The target is phosphinothricin acetyltransferase from Sebaldella.

Target sequence: MIRSVRLSDAEAIAKIYNYYVKETTVTFETEEIDITEMEKRIKKTLEYGYPFIVHEEEGIVTGYAYVRKWRERISYNNTLETSIYVDKDKKTKGTGKKLYNSLIEKCKKSGVHVLIGVLSHTNTASKKLHKNTGFEKTGHFKEAANKFGKFIDVEFWSLILKAAG

Starting minibinder sequence: GLSPEEKLAILRRELAAYEREYERLAREARAGKKLLLEFDRLGKKLRNVAERLFAVMSSPGVRPETKRAAERARARQYELQQAVNRAMAAQ

Computed backbone of the complex, before any changes:
Amino acid sequence: MIRSVRLSDAEAIAKIYNYYVKETTVTFETEEIDITEMEKRIKKTLEYGYPFIVHEEEGIVTGYAYVRKWRERISYNNTLETSIYVDKDKKTKGTGKKLYNSLIEKCKKSGVHVLIGVLSHTNTASKKLHKNTGFEKTGHFKEAANKFGKFIDVEFWSLILKAAG
Amino acid sequence: GLSPEEKLAILRRELAAYEREYERLAREARAGKKLLLEFDRLGKKLRNVAERLFAVMSSPGVRPETKRAAERARARQYELQQAVNRAMAAQ
């Protein structure tokens, strides 16, 4: 089931996230974060009135998705950046798509104009998810990130929502 | 210092005032005024209320009824923040 985040989800969310921090280039963050920092990030999203949602099965958080401001200048206020993560050990079919479709719908209702996903060039699963939920690749920045001693190409994928007038 | 209950009472009054401010700005925007910066400023005030409500909910020894009331106030703040976001998007 998909529901709004609770602050008590921070431990489960941090566990999901820190696997990707430590073991992958799915996120460009290089240092694991603790529960307190994850709580702070959840609070920040909620303070802005933005959606932060989780997928839960039998009391266990199996994935999460949220948005944040893409850039600070007020002219960017209609564009948000998305993030989505699914527990590597609990990849139920369609969890990512269910989460992303729910996040997109909440953002449409909020008057958001553009959603941007930022992906490692080699993240085939995320690219497929973005394509299958209506995003288009709109940018490729060569070697814009560095992780594990390697320069990594970064892709930008965009979805124009057109829900707000 | 103020008790969690006293902090909550202050925050409830601030939130009510910001709800009235939103209603005034929304009426003016419907009448054609361009109020992007005014809505942005209200959004900043609301985020400050949210941060302080989270602090009340996390206060050591906070009474369960006070925590629940703070949670309800935060839900009101969240709804108002979303309304401000939509109003800004419409500007």

Every structure and outcome described here was computed, and none was measured in the laboratory.

The first round tried Q77R, which the calculation strongly disfavored. Gln77, in the binder's third helix, had only grazed the target's Glu47. Arginine might seem a natural partner for that glutamate, but the model could not place the variant on the target with confidence, so there were no reliable contacts to explain the result.

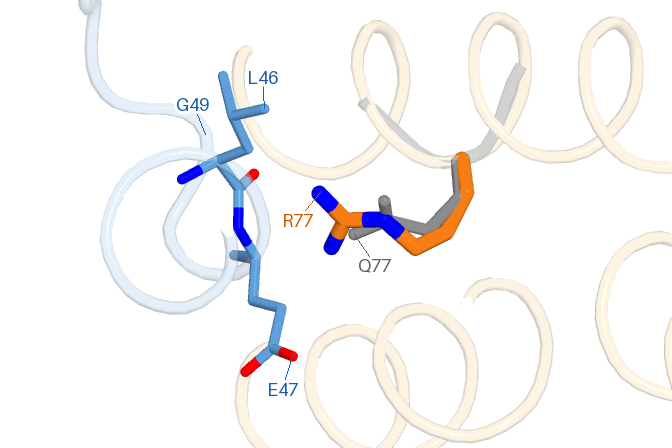
Q77R overlaid on the earlier design's pose near target Leu46, Glu47 and Gly49, with the old side chain gray, the new one orange and target residues blue. In every panel, a dashed line is a polar contact in that particular model; only those that persist from model to model count as bonds in the text.

Pairing Y18L with Q77R made the modelled interaction much weaker than in the starting design. Position 18, in the first helix, had no steady target contact as tyrosine or leucine. Arg77 lay against the target's Glu47 and hydrogen-bonded to the backbone of Leu46 and Glu47. Meanwhile, the binder's Phe54 lost its packing against those same residues, and its Gln81 lost a hydrogen bond to the Glu47 backbone. In this setting, the losses may have outweighed the gains.

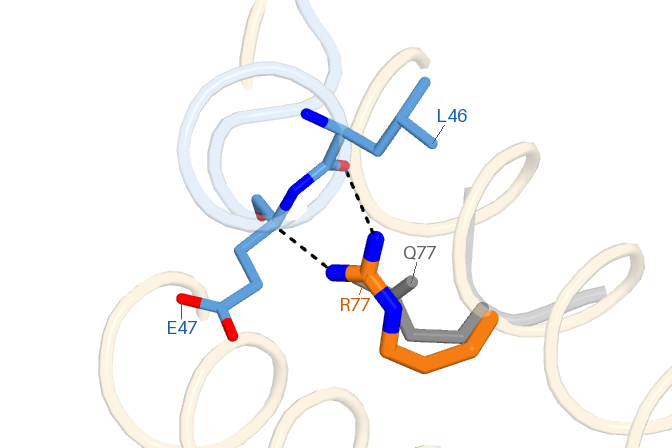
Q77R beside target Leu46 and Glu47.

With M88F and A89E together, the design was far less likely to bind, by the model. Near the end of the third helix, Met88 had rested on the target's Ile74, and Ala89 on its Gly111. The variant had no dependable pose. A rigid ring or a larger, charged side chain may have fitted poorly here, but their effects could not be separated.

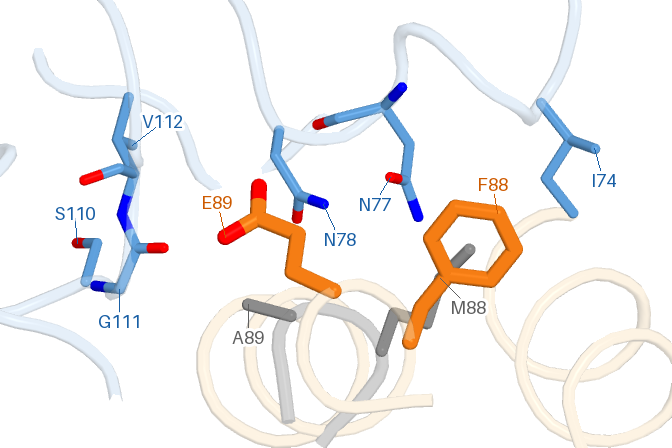
M88F and A89E overlaid on the earlier pose, with target residues including Ile74, Ser110 and Gly111.

The replacement Y78M was expected to hurt binding. Tyr78, in the third helix, had packed against the target's Leu46, Gly49 and Tyr50 and hydrogen-bonded to the Tyr50 backbone. Methionine still reached Leu46 and Gly49 but lost touch with Tyr50. A new hydrogen bond from the binder's Gln82 to the Gly49 backbone apparently did not compensate, suggesting that this loop suited tyrosine's combination of ring and hydroxyl.

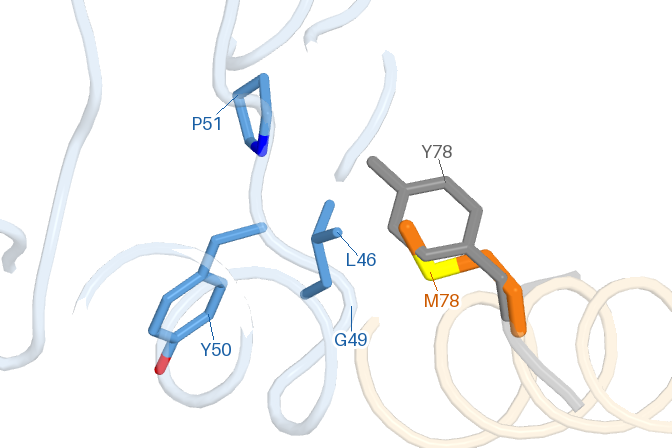
Y78M with target Leu46, Gly49, Tyr50 and Pro51.

Next came A16E, which left predicted binding about the same. Neither alanine nor glutamate at this first-helix position made steady contact with the target, so the added charge had no evident partner there. The starting design remained the running best.

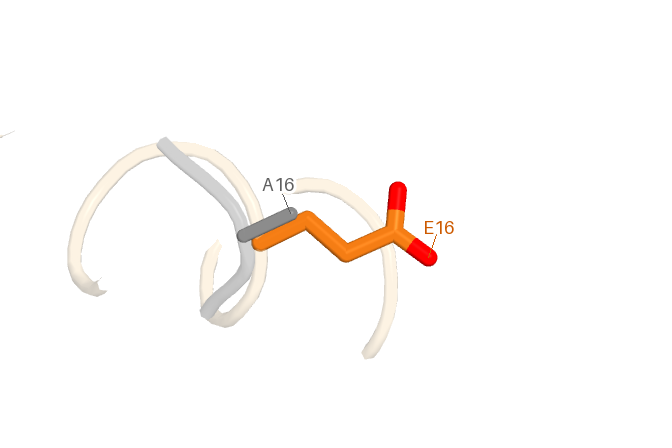
A16E, with no target residue close enough to be drawn.

The calculation favored the combination of Y18L and E51R, which became the running best. Leu18 again made no steady target contact. In the second helix, Glu51 had brushed the target's Glu47, whereas Arg51 packed against it and formed a salt bridge. Turning like charges into opposite ones was the plausible source of the gain, although E51R was never tried alone.

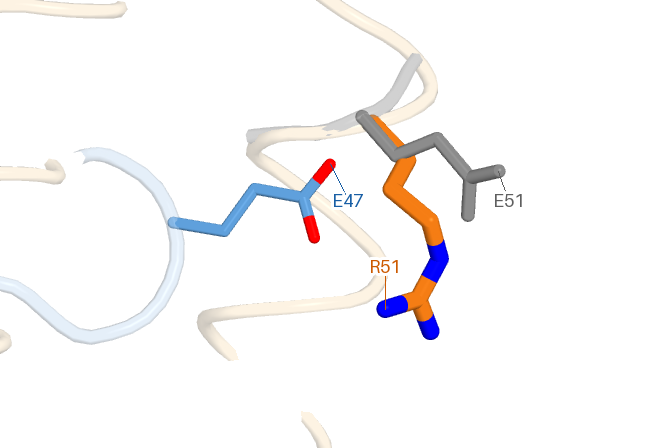
E51R beside target Glu47.

On that background, R74F strengthened the modelled interaction and was carried forward. The binder's Arg74, in the third helix, had scarcely reached the target's Leu46, while phenylalanine settled against it. A nonpolar ring probably made a better neighbor for leucine than a charged group did. The gain came even though the binder's Phe54 lost contact with the target's Glu47.

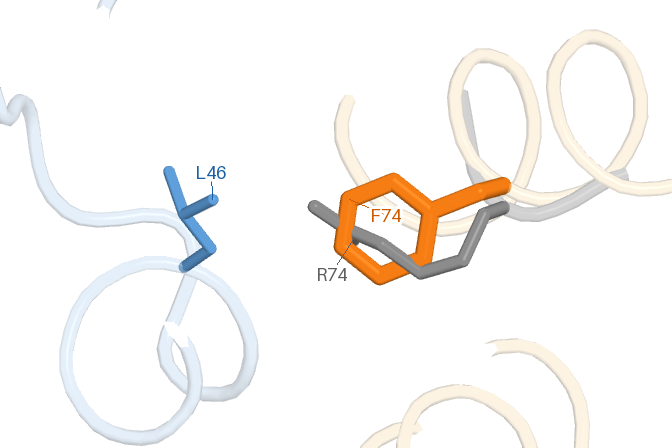
R74F beside target Leu46.

The following round introduced A50H, and the model rated binding much less likely than for the running best. Ala50, in the second helix, had sat against the target's Glu47. With histidine, no reliable pose emerged. One reasonable inference was that the helix approached the target too closely here to accommodate a ring.

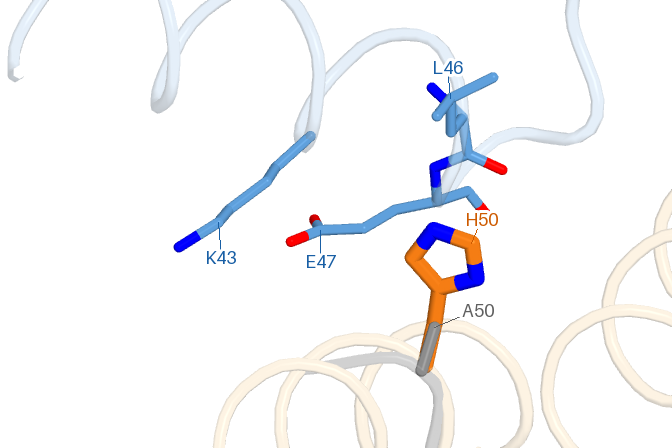
A50H overlaid on the earlier pose near target Lys43, Leu46 and Glu47.

Making R47Y, A50K and R51H at once was expected to hurt considerably. All of these second-helix positions had touched the target's Glu47, with the binder's Arg47 also lying against Tyr48 and its Arg51 supplying the salt bridge. The variant's placement was uncertain. Removing the arginines from beside an acidic residue and crowding the alanine's site were both plausible causes, but no single replacement could be blamed.

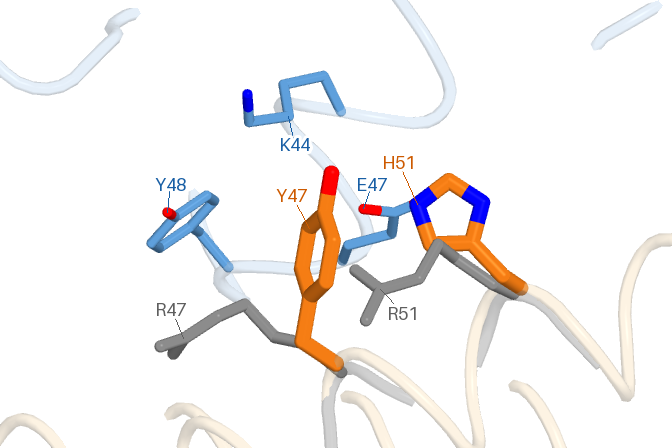
R47Y and R51H overlaid on the earlier pose near target Lys44, Glu47 and Tyr48.

The modelled interaction became far weaker with A50P and F54Y. Pro50 still touched the target's Glu47, but proline lacks the backbone hydrogen that a helix needs and may have distorted the second helix. One turn along, Phe54 had packed against the target's Leu7, Lys43 and Leu46, and tyrosine kept only Leu7 and Lys43. Its hydroxyl may have been unwelcome on this largely nonpolar patch, though either replacement could have caused the decline.

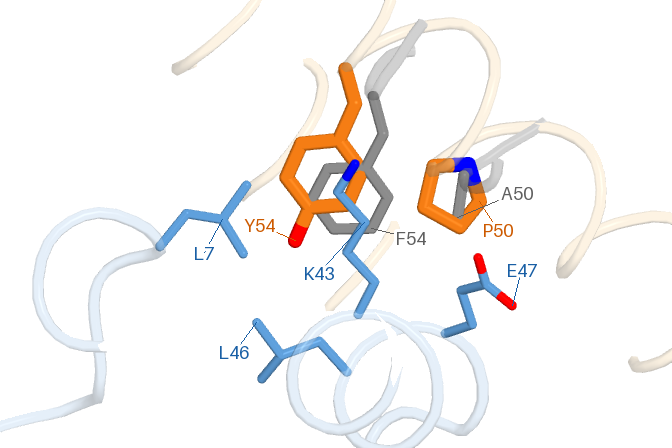
A50P and F54Y with target Leu7, Lys43, Leu46 and Glu47.

The calculation was essentially indifferent to S59E. This position lay in the loop after the binder's second helix and had no steady target contact before or after the replacement, which was not kept.

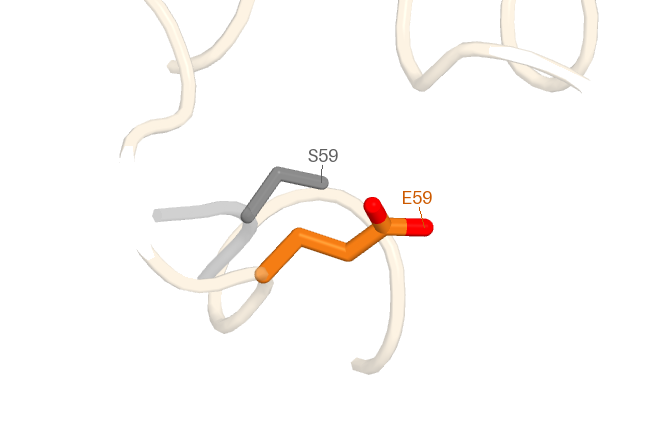
S59E, with no target residue within drawing range.

One position earlier, S58E also made little difference to predicted binding. Ser58, at the end of the second helix, had only skimmed the target's Lys43. Glutamate formed a salt bridge with that lysine but also came close to the target's negatively charged Glu39. Attraction and repulsion may have roughly cancelled, and the running best stood.

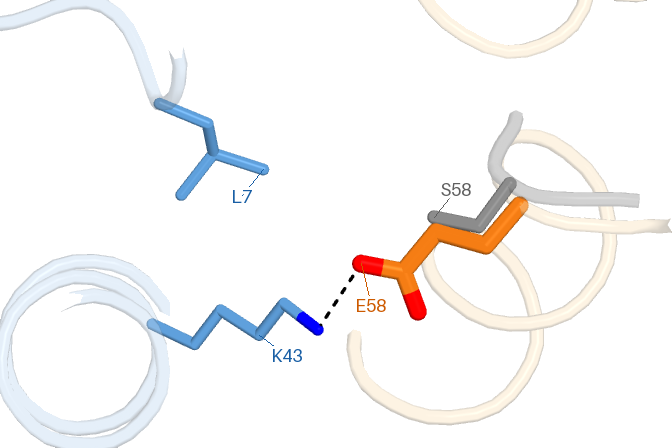
S58E with target Leu7 and Lys43.

Reversing a charge with R12E was expected neither to help nor to hurt appreciably. Neither side chain at this first-helix position steadily engaged the target, and the replacement was set aside.

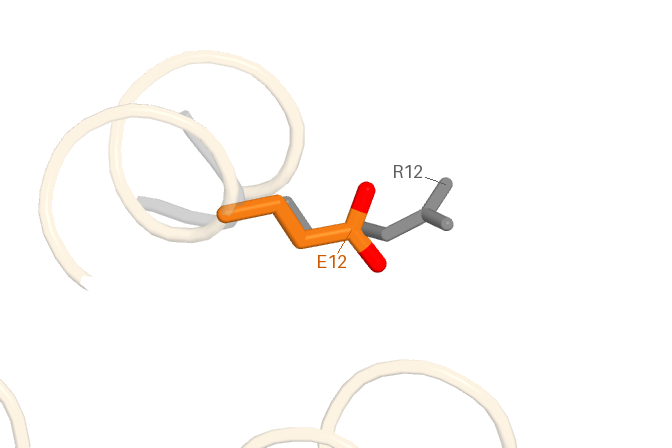
R12E, with no target residue near enough to show.

A round combining L37V, F54L and R86L was heavily disfavored by the calculation. In the second helix, Val37 gave up leucine's faint contact with the target's Ile74, and Leu54 held on to Lys43 while losing Leu7 and Leu46. In the third helix, Leu86 packed against the target's Ser110 as arginine had.

The binder's Ser58 gained a hydrogen bond to Lys43, but its Tyr78 came away from Leu46, its Gln82 left Gly49, and its Asn85 lost a hydrogen bond to the Tyr48 backbone. Shrinking the side chain at position 54 may have unsettled the wider interface, although the other replacements could also have contributed.

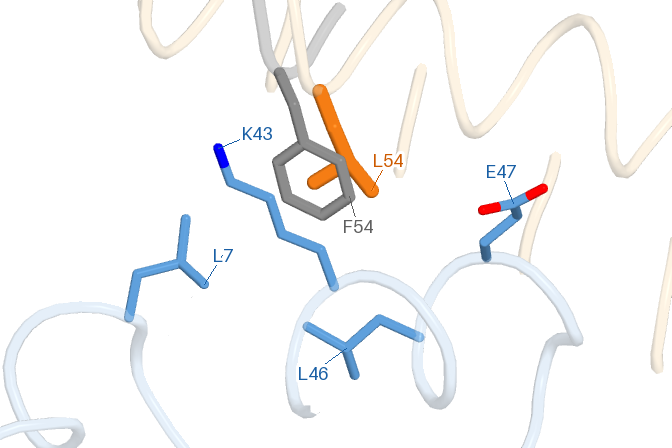
F54L with target Leu7, Lys43, Leu46 and Glu47.

With S58E, R63A and Q77R, the design was more likely to bind, by the model, and it became the running best. Glu58 formed its salt bridge with the target's Lys43, this time with no evident close approach to Glu39. Loop position 63 had no steady target contact as arginine or alanine. Where Gln77 had only grazed the target's Glu47, Arg77 lay along it and hydrogen-bonded to the backbone of Leu46 and Glu47.

Those backbone groups lay at the end of a target helix, where exposed carbonyls often welcome a positive side chain. Yet Q77R had fared badly on the starting background, and S58E alone had been neutral. The benefit therefore seemed to depend on the surrounding sequence and could not be assigned to one replacement.

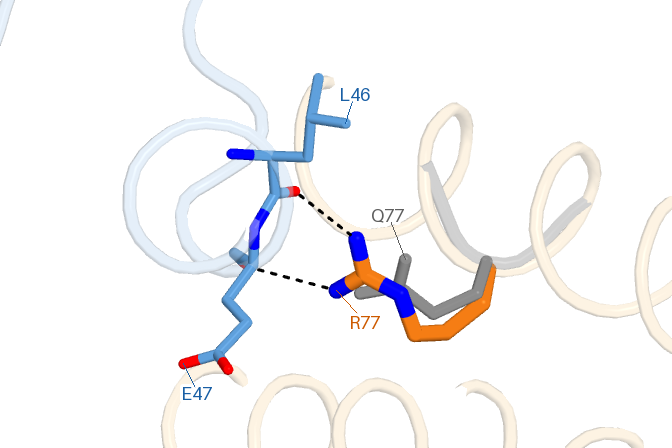
Q77R next to target Leu46 and Glu47.

This design was the overall best, carrying Y18L, E51R, S58E, R63A, R74F and Q77R. Its interface was predicted with confidence, and the calculation favored it far above the start.

Final sequence: GLSPEEKLAILRRELAALEREYERLAREARAGKKLLLEFDRLGKKLRNVARRLFAVMESPGVAPETKRAAERAFARRYELQQAVNRAMAAQ

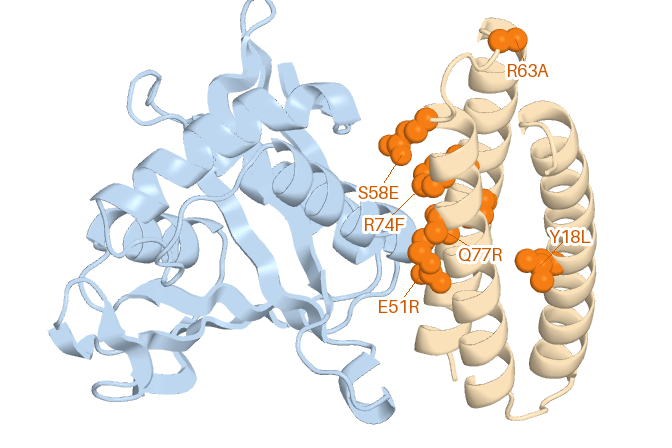
The whole final complex, with the target pale blue, the binder pale orange and side chains that differ from the start as orange spheres.

Overall, the predictions favored a binder whose second and third helices covered the target from Lys43 to Tyr50. Around the target's Glu47, they favored arginines at binder positions 47 and 51, with a small alanine at 50. Aromatic side chains suited the neighboring surface: Phe54 on the target's Leu7 and Lys43, Phe74 on Leu46, and Tyr78 on Leu46 and Gly49 with a hydrogen bond to the Tyr50 backbone. Arg77 and Glu58 were favored only in combination, in a design that also carried Ala63.

The binder's polar Gln81, Gln82 and Asn85 lined the target's Tyr48 and Gly49. At the edges, its Leu36 and Asp40 met the target's Ile74, while Arg86 and Ala89 met Ser110 and Gly111. The predictions argued against bulk or proline at binder position 50, methionine at 78, and the combinations that replaced Phe54 or enlarged 88 and 89. Adding negative charge away from the interface brought no predicted benefit.